Q: The target is the quinol monooxygenase YgiN from Cytophagales: MALSTEQAFSQPKPQLVRMAQIVVDPAQLEAYNAALKEEIDASIRLEPGVLTLYAMSEKDNPTHITILEIYADSAAYKAHIQTPHFLKYKTGTKDMVTSLKLVETVPLIPGMKIKE

The starting nanobody, numbered sequentially along its chain, is: QVQLVESGGGLVQAGGSLRLSCAASGRTSRIHTIGWFRQAPGKEREIVGAINWESGSTYYADSVRGRVTISRDYAQNTVYLQMNSLKPEDTAVYYCAAGFAETEYLQLDLYEYDYWGQGTQVTVSS

In silico complex, binder last:
């Protein structure tokens, strides 16, 4: 029996998924969080290829922040890092951040979404 | 907090060699990647190659592969770009840049870099 085109699914595009692990200077934490909020709000609103920027801090250690980043593909990521809102965040916070680690990941379940 | 100073640029004939230096100072413990970029007149700034500061792993752009070598002098906080078999199309201002992010993979996009040197001119005459 031949498969019809209606029964074949396109493979999900490979999303770019990674974590940013950030340590922030405690004296600048409030300013950092404000800059991060502005950047994330703009990114989600303006960039269809930014699927999530989910920022969280350790419960008892608020200077330690993890951001789950999901982009539709690598082209979406490359567009994101050239936006005015990203560049404002990156240049404005570079001296507030005491360390930054980027953990590259392989999605275990391609196309997974954060449910509303 | 990090300063980068390039040196070693100049005029060289096609087929010649040149060694560029990038001296880092300040809070150099924040450096995880050094990248070399170049910008020819009327063109966008493009990567030439990069080196992971700790591991010494390197990347080279296809346009220069086999003709350049990036090395580091960890004790002197200096990275070198050795360029051989130079062509007129290698004429550009060469920049070094430092990346703050710790990552397992070299960052290749100029927008991922945090600190930039002033640039040094390389001119290759035919």
């Amino acid at each position: 029996m031949a498969l019809s085109t209606e029964q074949a699914f396109s493979q999900p595009k490979p999303q770019l998924v990674r974590m940013a692990q950030i340590v922030v200077d405690p004296a600048q934490l409030e300013a950092y969080n404000a800059a991060l909020k502005e950047e994330i709000d703009a990114s989600i609103r303006l960039e269809p290829g930014v699927l999530t920027l989910y920022a969280m801090s350790e419960k008892d250690n608020p200077t330690h922040i993890t951001i789950l980043e999901i982009y539709a593909d690598s082209a979406a990521y490359k567009a994101h890092i050239q936006t005015p809102h990203f560049l404002k965040y990156k240049t404005g916070t570079k001296d507030m951040v005491t360390s930054l680690k980027l953990v590259e990941t392989v999605p275990l379940i391609p196309g997974m979404k954060i449910k509303e | 907090q990090v300063q980068l100073v390039e040196s070693g640029g100049g005029l060289v004939q096609a087929g010649g060699s040149l060694r560029l230096s990038c001296a880092a100072s300040g809070r150099t413990s924040r450096i995880h990647t050094i990248g070399w970029f170049r910008q020819a007149p009327g063109k966008e700034r493009e990567i030439v190659g990069a080196i992971n500061w700790e591991s010494g792993s390197t990347y080279y752009a296809d346009s220069v592969r086999g003709r350049v070598t990036i090395s580091r002098d960890y004790a002197q906080n200096t990275v070198y770009l050795q360029m051989n078999s130079l062509k007129p199309e290698d004429t550009a201002v060469y920049y070094c840049a430092a990346g703050f992010a710790e990552t397992e993979y070299l960052q290749l996009d100029l927008y991922e870099y945090d600190y930039w040197g002033q640039g040094t001119q390389v001119t290759v005459s035919s």

A: Every effect on binding described here, like every structure, comes from a computer model's assessment of the interface and is not a measurement.

Q: The first round makes two swaps in the binder's CDR3, Y105F and D114W. Y105 rests against target E104, while D114 forms a salt bridge with target K90 and a backbone hydrogen bond to target K94. What happens?

A: The modelled interface deteriorates, so the starting design stays. F105 still touches target E104, and W114 lies against target K90, K94 and L100. Binder Y111 and Y113 gain backbone hydrogen bonds to target K90, but these probably do not make up for the lost charge pair.

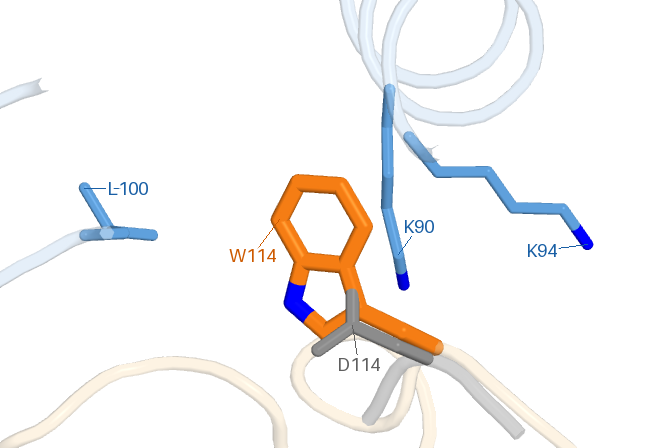
D114W is shown with target K90, K94 and L100, with the old side chain in gray, the new one in orange and target residues in blue. The close-ups each come from a single predicted structure, whose polar contacts are dashed; the text goes by what most predictions agree on, which may be fewer bonds.

Q: What about Y105F alone, which removes only the hydroxyl from the ring beside target E104?

A: Predicted affinity is about the same, and the swap is not kept. Phenylalanine holds the same contact, so the hydroxyl seems dispensable. That points to D114W as the likely problem in the previous round.

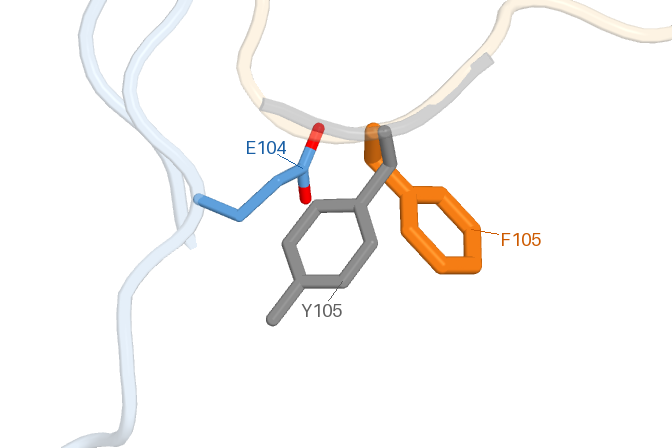
Y105F is shown beside target E104.

Q: Next come E102I and E112F in CDR3. E102 forms backbone-to-backbone hydrogen bonds with target L100 and L102 and touches K101 between them. E112 hydrogen-bonds to target Y77 and leans on it and on I81 in the same helix.

A: The pair is predicted to weaken binding greatly and is dropped. I102 keeps the old contacts, as main-chain bonds need no particular side chain. F112 still touches target Y77 and I81 but cannot make the hydrogen bond, and binder Y111 loses contact with target I81. Suspicion falls on E112F, though this round does not isolate it.

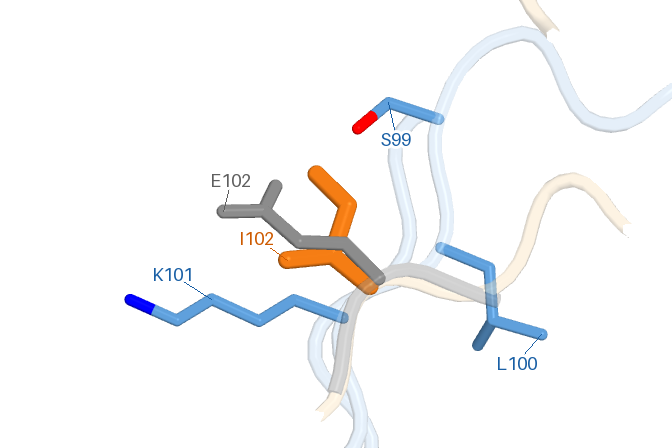
E102I is shown with target S99, L100 and K101.

Q: How do R30S and A101Y fare? In CDR1, R30 hydrogen-bonds to the backbone of target K94 and V97 and forms a salt bridge with target D95. In CDR3, A101 sits against target L100 and L102.

A: Predicted affinity falls sharply, and neither is kept. The binder can no longer be placed reliably, so there are no new contacts to read. Serine may be too short to replace arginine, tyrosine may be too large for alanine's space, or both.

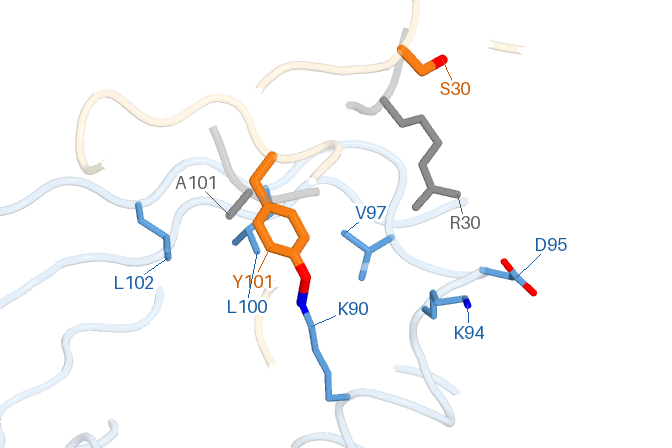
A101Y and R30S are shown with target K90, K94, D95, V97, L100 and L102.

Q: And Y105K, replacing the CDR3 ring that lies against target E104?

A: The modelled interface improves, making this the best design so far. K105 touches the same glutamate, though no salt bridge appears. A positive charge near an acidic side chain plausibly helps, which would explain why uncharged phenylalanine brings no gain.

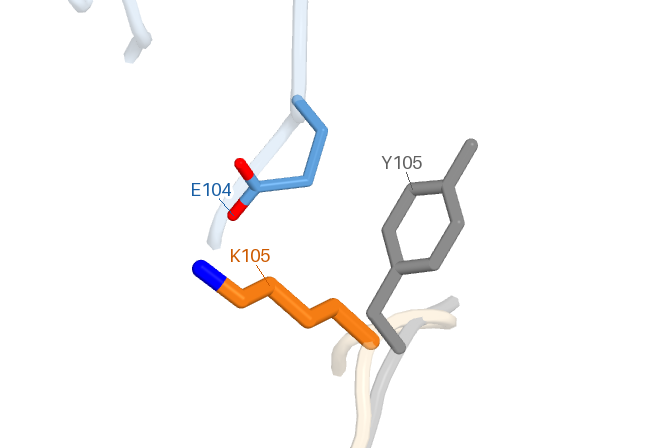
Y105K is shown beside target E104.

Q: With K105 carried forward, what does S55G do? This CDR2 serine has no stable contact with the target.

A: Predicted binding hardly changes, so serine stays. Glycine makes no lasting contact either, suggesting that the position contributes little to the interface.

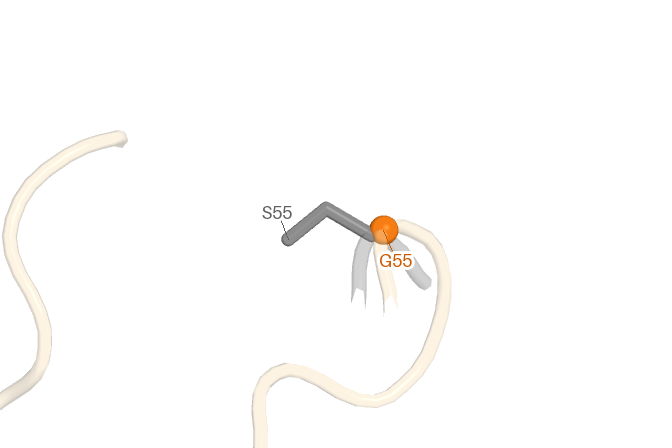
S55G is shown with no target residue close enough to draw.

Q: The next round puts D109Y and E112Y into CDR3. D109 touches target I81, and E112 contacts target I81 and Y77, hydrogen-bonding to the latter.

A: The modelled interface deteriorates severely, and both are discarded. No trustworthy bound arrangement emerges, so contacts cannot explain the result. Added bulk against the helix or loss of the glutamate's hydrogen bond could be responsible.

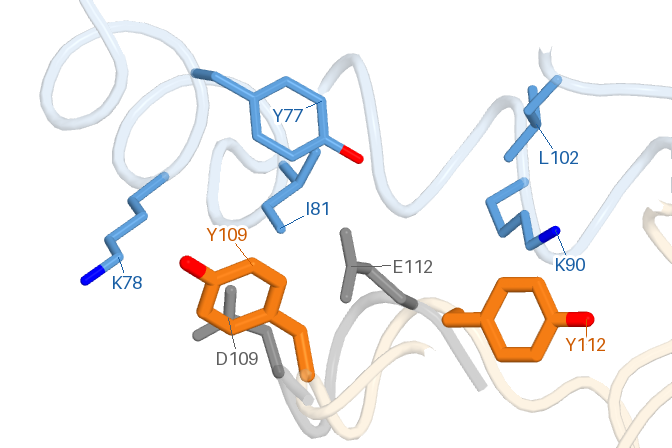
E112Y and D109Y are shown with target Y77, K78, I81, K90 and L102.

Q: What about Y113G, at a CDR3 residue that only grazes target K90?

A: It is predicted to weaken binding greatly, so tyrosine stays. G113 has no stable target contact, and the binder shifts. Binder T103, L108 and E112 gain contacts with target L102, E104 and R18, respectively, while binder R30, D109 and Y111 lose theirs with target K94, I81 and Q82. The tyrosine may support the loop's shape, which flexible glycine would loosen.

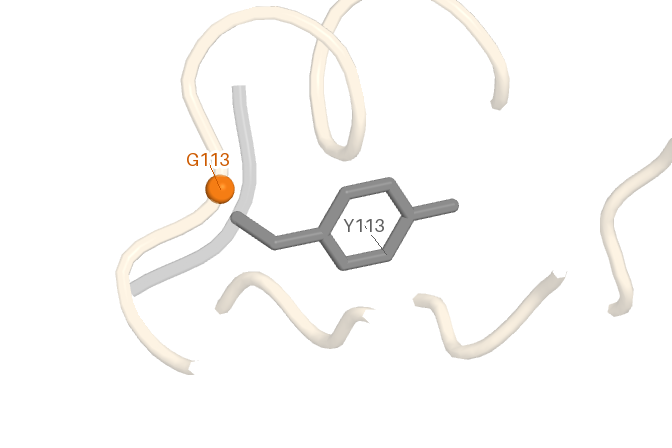
Y113G is shown with no target residue near enough to include.

Q: Then come E104R and Y111P, both in CDR3. The binder's E104 has no consistent target contact, and Y111 lies against target I81, Q82 and L87.

A: Predicted affinity rises, and both swaps join the best design so far. R104 makes no lasting contact, P111 keeps target I81 and L87, and binder D109 gains a salt bridge with target K78. Proline may stiffen the loop while offering a compact nonpolar surface, but the charge reversal could also contribute.

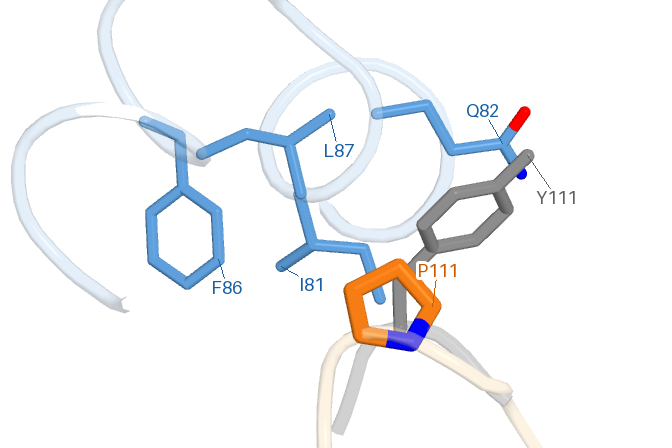
Y111P is shown with target I81, Q82, F86 and L87.

Q: Binder D109 now pairs with target K78 and touches target I81. What does D109V do?

A: It is predicted to weaken binding and is not kept. Valine retains the contact with target I81 but loses the salt bridge, apparently offering nothing in its place.

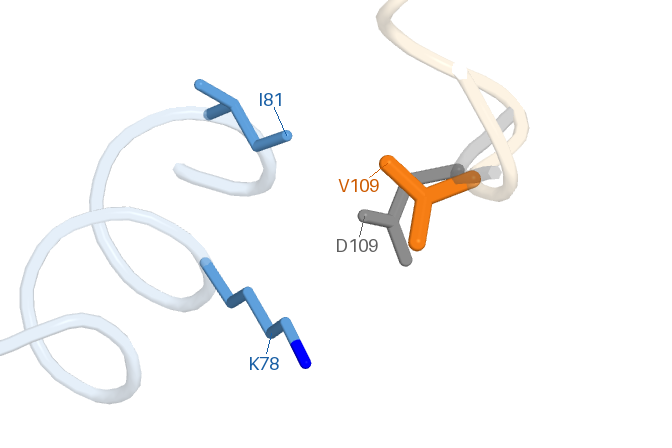
D109V is shown with target K78 and I81.

Q: Suppose D109G, at that same aspartate, comes with T103R, at a CDR3 residue that brushes target L102 and E104?

A: Predicted affinity falls steeply, and the pair is dropped. R103 touches target L102 and forms a salt bridge with target E104, but also approaches the target's positive R18. G109 has no stable contact, and binder K105 loses target E104. Charge repulsion and a lost hold on the helix may both matter.

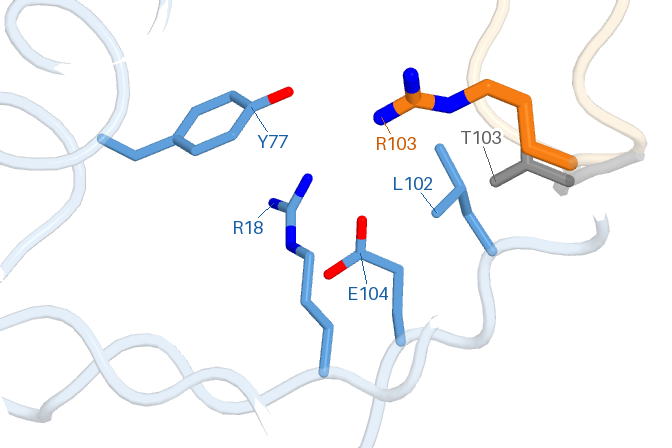
T103R is shown with target R18, Y77, L102 and E104.

Q: How about K105R, exchanging the lysine against target E104 for another positive residue?

A: The modelled interface is about as good as before, so lysine stays. Arginine makes a salt bridge with target E104 but comes close to target R18, and the attraction and repulsion may cancel.

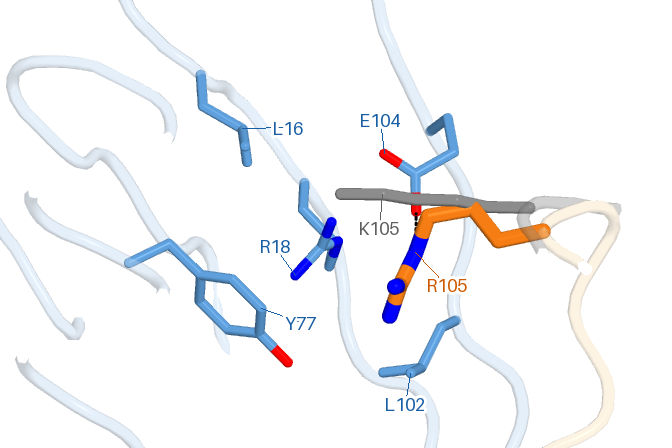
K105R is shown with target L16, R18, Y77, L102 and E104.

Q: Next are R30Q and D114N. At this stage R30 hydrogen-bonds to the backbone of target K94 and V97. D114 has its salt bridge with target K90 and its backbone hydrogen bond to target K94.

A: Together they are predicted to weaken binding, and neither is kept. Q30 bonds to the backbone of target T98 instead, and N114 only skims target K90 and K94. Neutral amides seem poor substitutes here, though the cost of each cannot be separated.

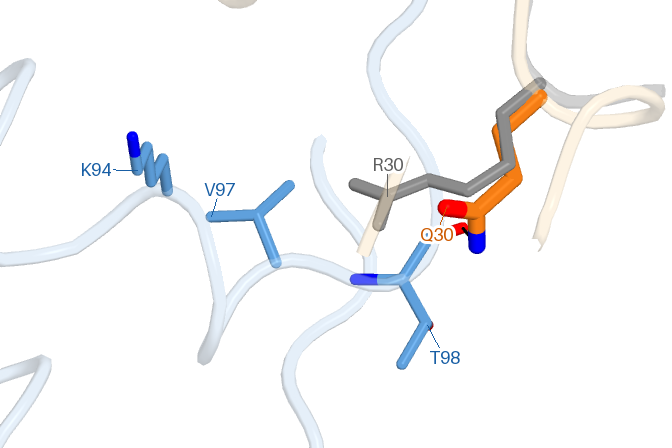
R30Q is shown with target K94, V97 and T98.

Q: What happens with N52L and D109Y? N52, in CDR2, has no stable target contact, while D109 pairs with target K78 and touches target I81.

A: The modelled interface improves, and both enter the best design so far. L52 makes no lasting contact, whereas Y109 spreads across target Y77, K78 and I81. Binder R30 loses its bond to target K94. A broad ring may repay the lost salt bridge in a way that valine cannot, although an indirect effect of N52L remains possible.

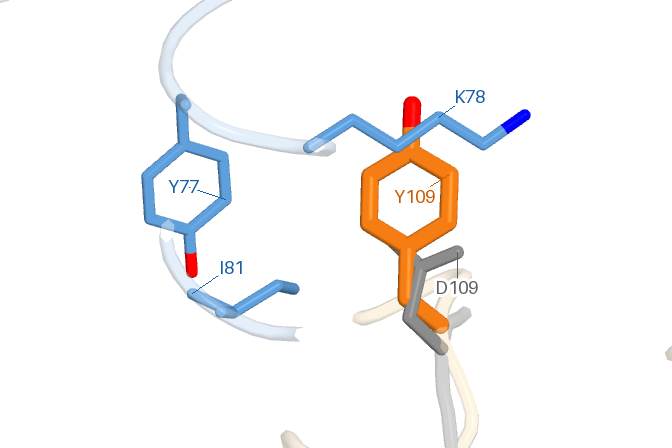
D109Y is shown with target Y77, K78 and I81.

Q: And Y115W, enlarging the CDR3 ring that rests on target K94?

A: Predicted affinity holds roughly level, so tyrosine stays. Tryptophan rests on the same lysine, and binder K105 gains a salt bridge with target E104. Either ring seems sufficient here.

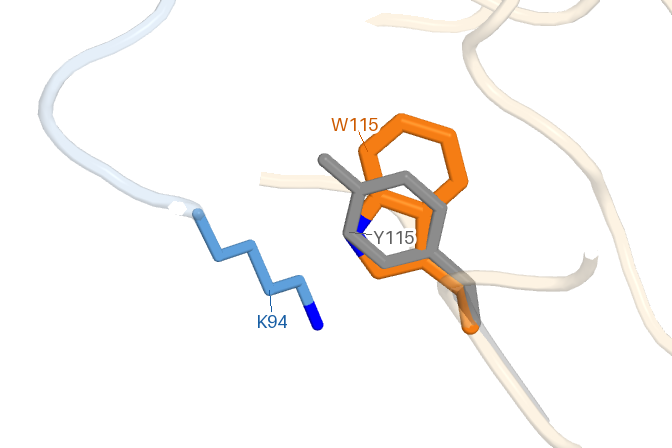
Y115W is shown beside target K94.

Q: Another round combines Y109D and P111F. Y109 covers target Y77, K78 and I81, and P111 meets target I81 and L87.

A: There is a large fall in predicted affinity, and both are discarded. D109 touches only target I81, without its earlier salt bridge. F111 reaches target I81, Q82 and L87, like the original tyrosine. Losing both the ring's coverage at 109 and proline's rigidity may explain the fall.

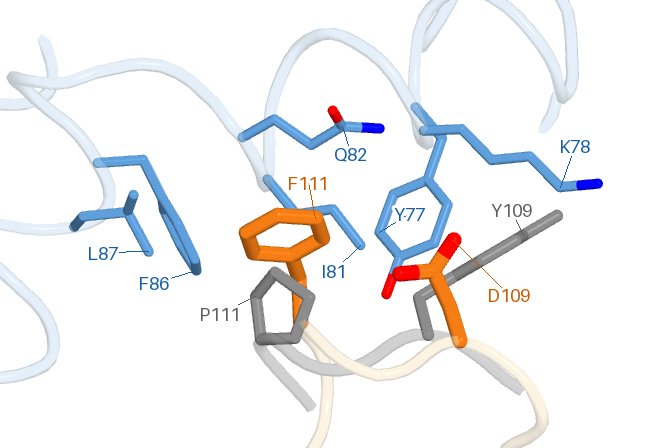
P111F and Y109D are shown with target Y77, K78, I81, Q82, F86 and L87.

Q: What if Y109D, taking that same ring off the helix, comes instead with Q107Y? In CDR3, Q107 makes only glancing contact with target L102.

A: The modelled interface deteriorates, so neither is kept. Y107 settles against target L102, while D109 touches target I81 and recovers its salt bridge with target K78. This fits a preference for tyrosine at 109, though Q107Y may carry its own cost.

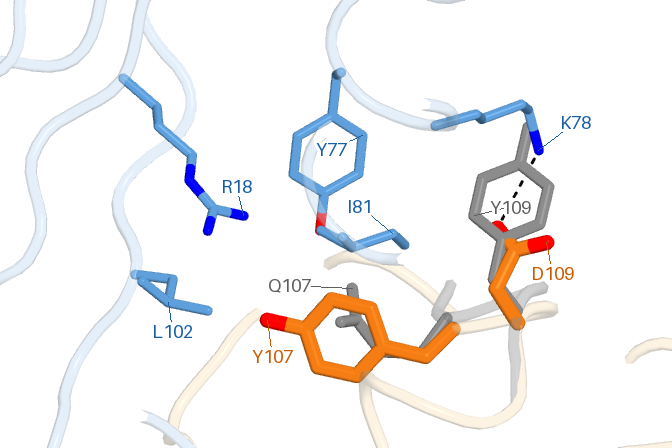
Y109D and Q107Y are shown with target R18, Y77, K78, I81 and L102.

Q: What does E112L do alone? The glutamate hydrogen-bonds to target Y77 and sits against both that residue and target I81.

A: It is predicted to weaken binding greatly, and glutamate stays. Leucine only grazes target Y77, F86, K90 and L102. Binder L106 gains contacts with target R18 and Y77, but P111 loses target L87 and D114 loses its backbone bond to target K94. The glutamate probably anchors the loop, consistent with the rounds containing E112F and E112Y.

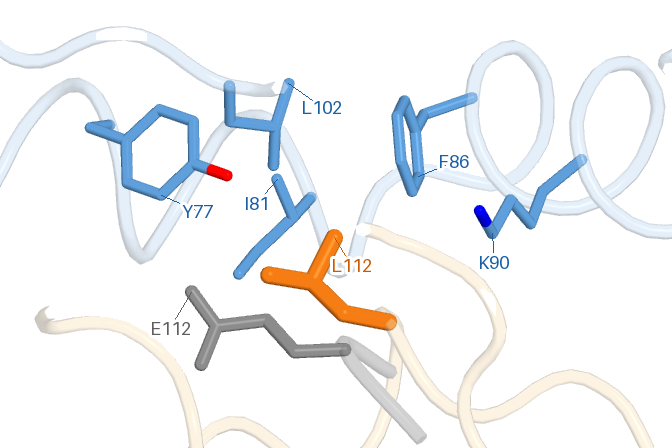
E112L is shown with target Y77, I81, F86, K90 and L102.

Q: Which design is best overall?

A: The one carrying N52L, E104R, Y105K, D109Y and Y111P. Its interface is modelled with confidence, and it is predicted to bind far better than the start. Its sequence is: QVQLVESGGGLVQAGGSLRLSCAASGRTSRIHTIGWFRQAPGKEREIVGAILWESGSTYYADSVRGRVTISRDYAQNTVYLQMNSLKPEDTAVYYCAAGFAETRKLQLYLPEYDYWGQGTQVTVSS

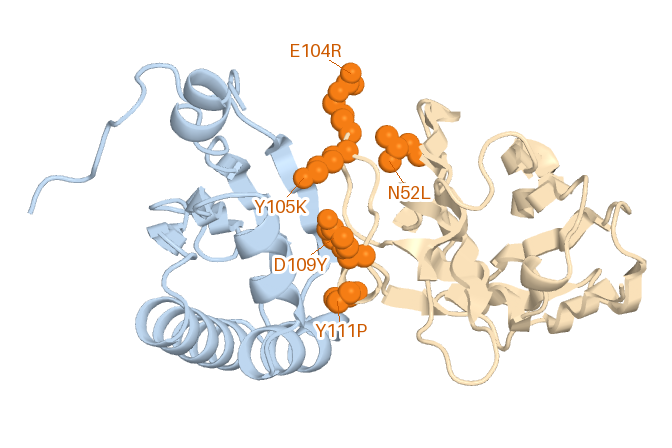
The whole final complex is shown with the target in pale blue, the binder in pale orange and the side chains that differ from the start as orange spheres.

Q: What does this target want from a binder?

A: The predictions favor a CDR3 that engages both a strand and the neighboring helices. Binder F100, A101 and E102 follow the target from V97 to L102, using an aromatic ring, a small side chain and backbone hydrogen bonds. Position 105 favors a positive charge near target E104, though target R18 may offset the benefit of arginine's longer reach.

Against the helices, the predictions favor tyrosine at binder 109, proline at 111 and especially glutamate at 112 for its bond to target Y77. The gains with Y109 and P111 come alongside L52 and R104, so that credit is shared. The favored design also keeps aspartate at 114 for target K90, an aromatic ring at 115 for target K94 and arginine at 30 for the target's backbone.

The predictions argue against hydrophobic or aromatic replacements at 112, valine at 109 and glycine at 113, even though Y113 hardly meets the target. From paired swaps only, they also caution against glycine at 109, bulk at 101, arginine at 103 and removing the charges at 30 and 114.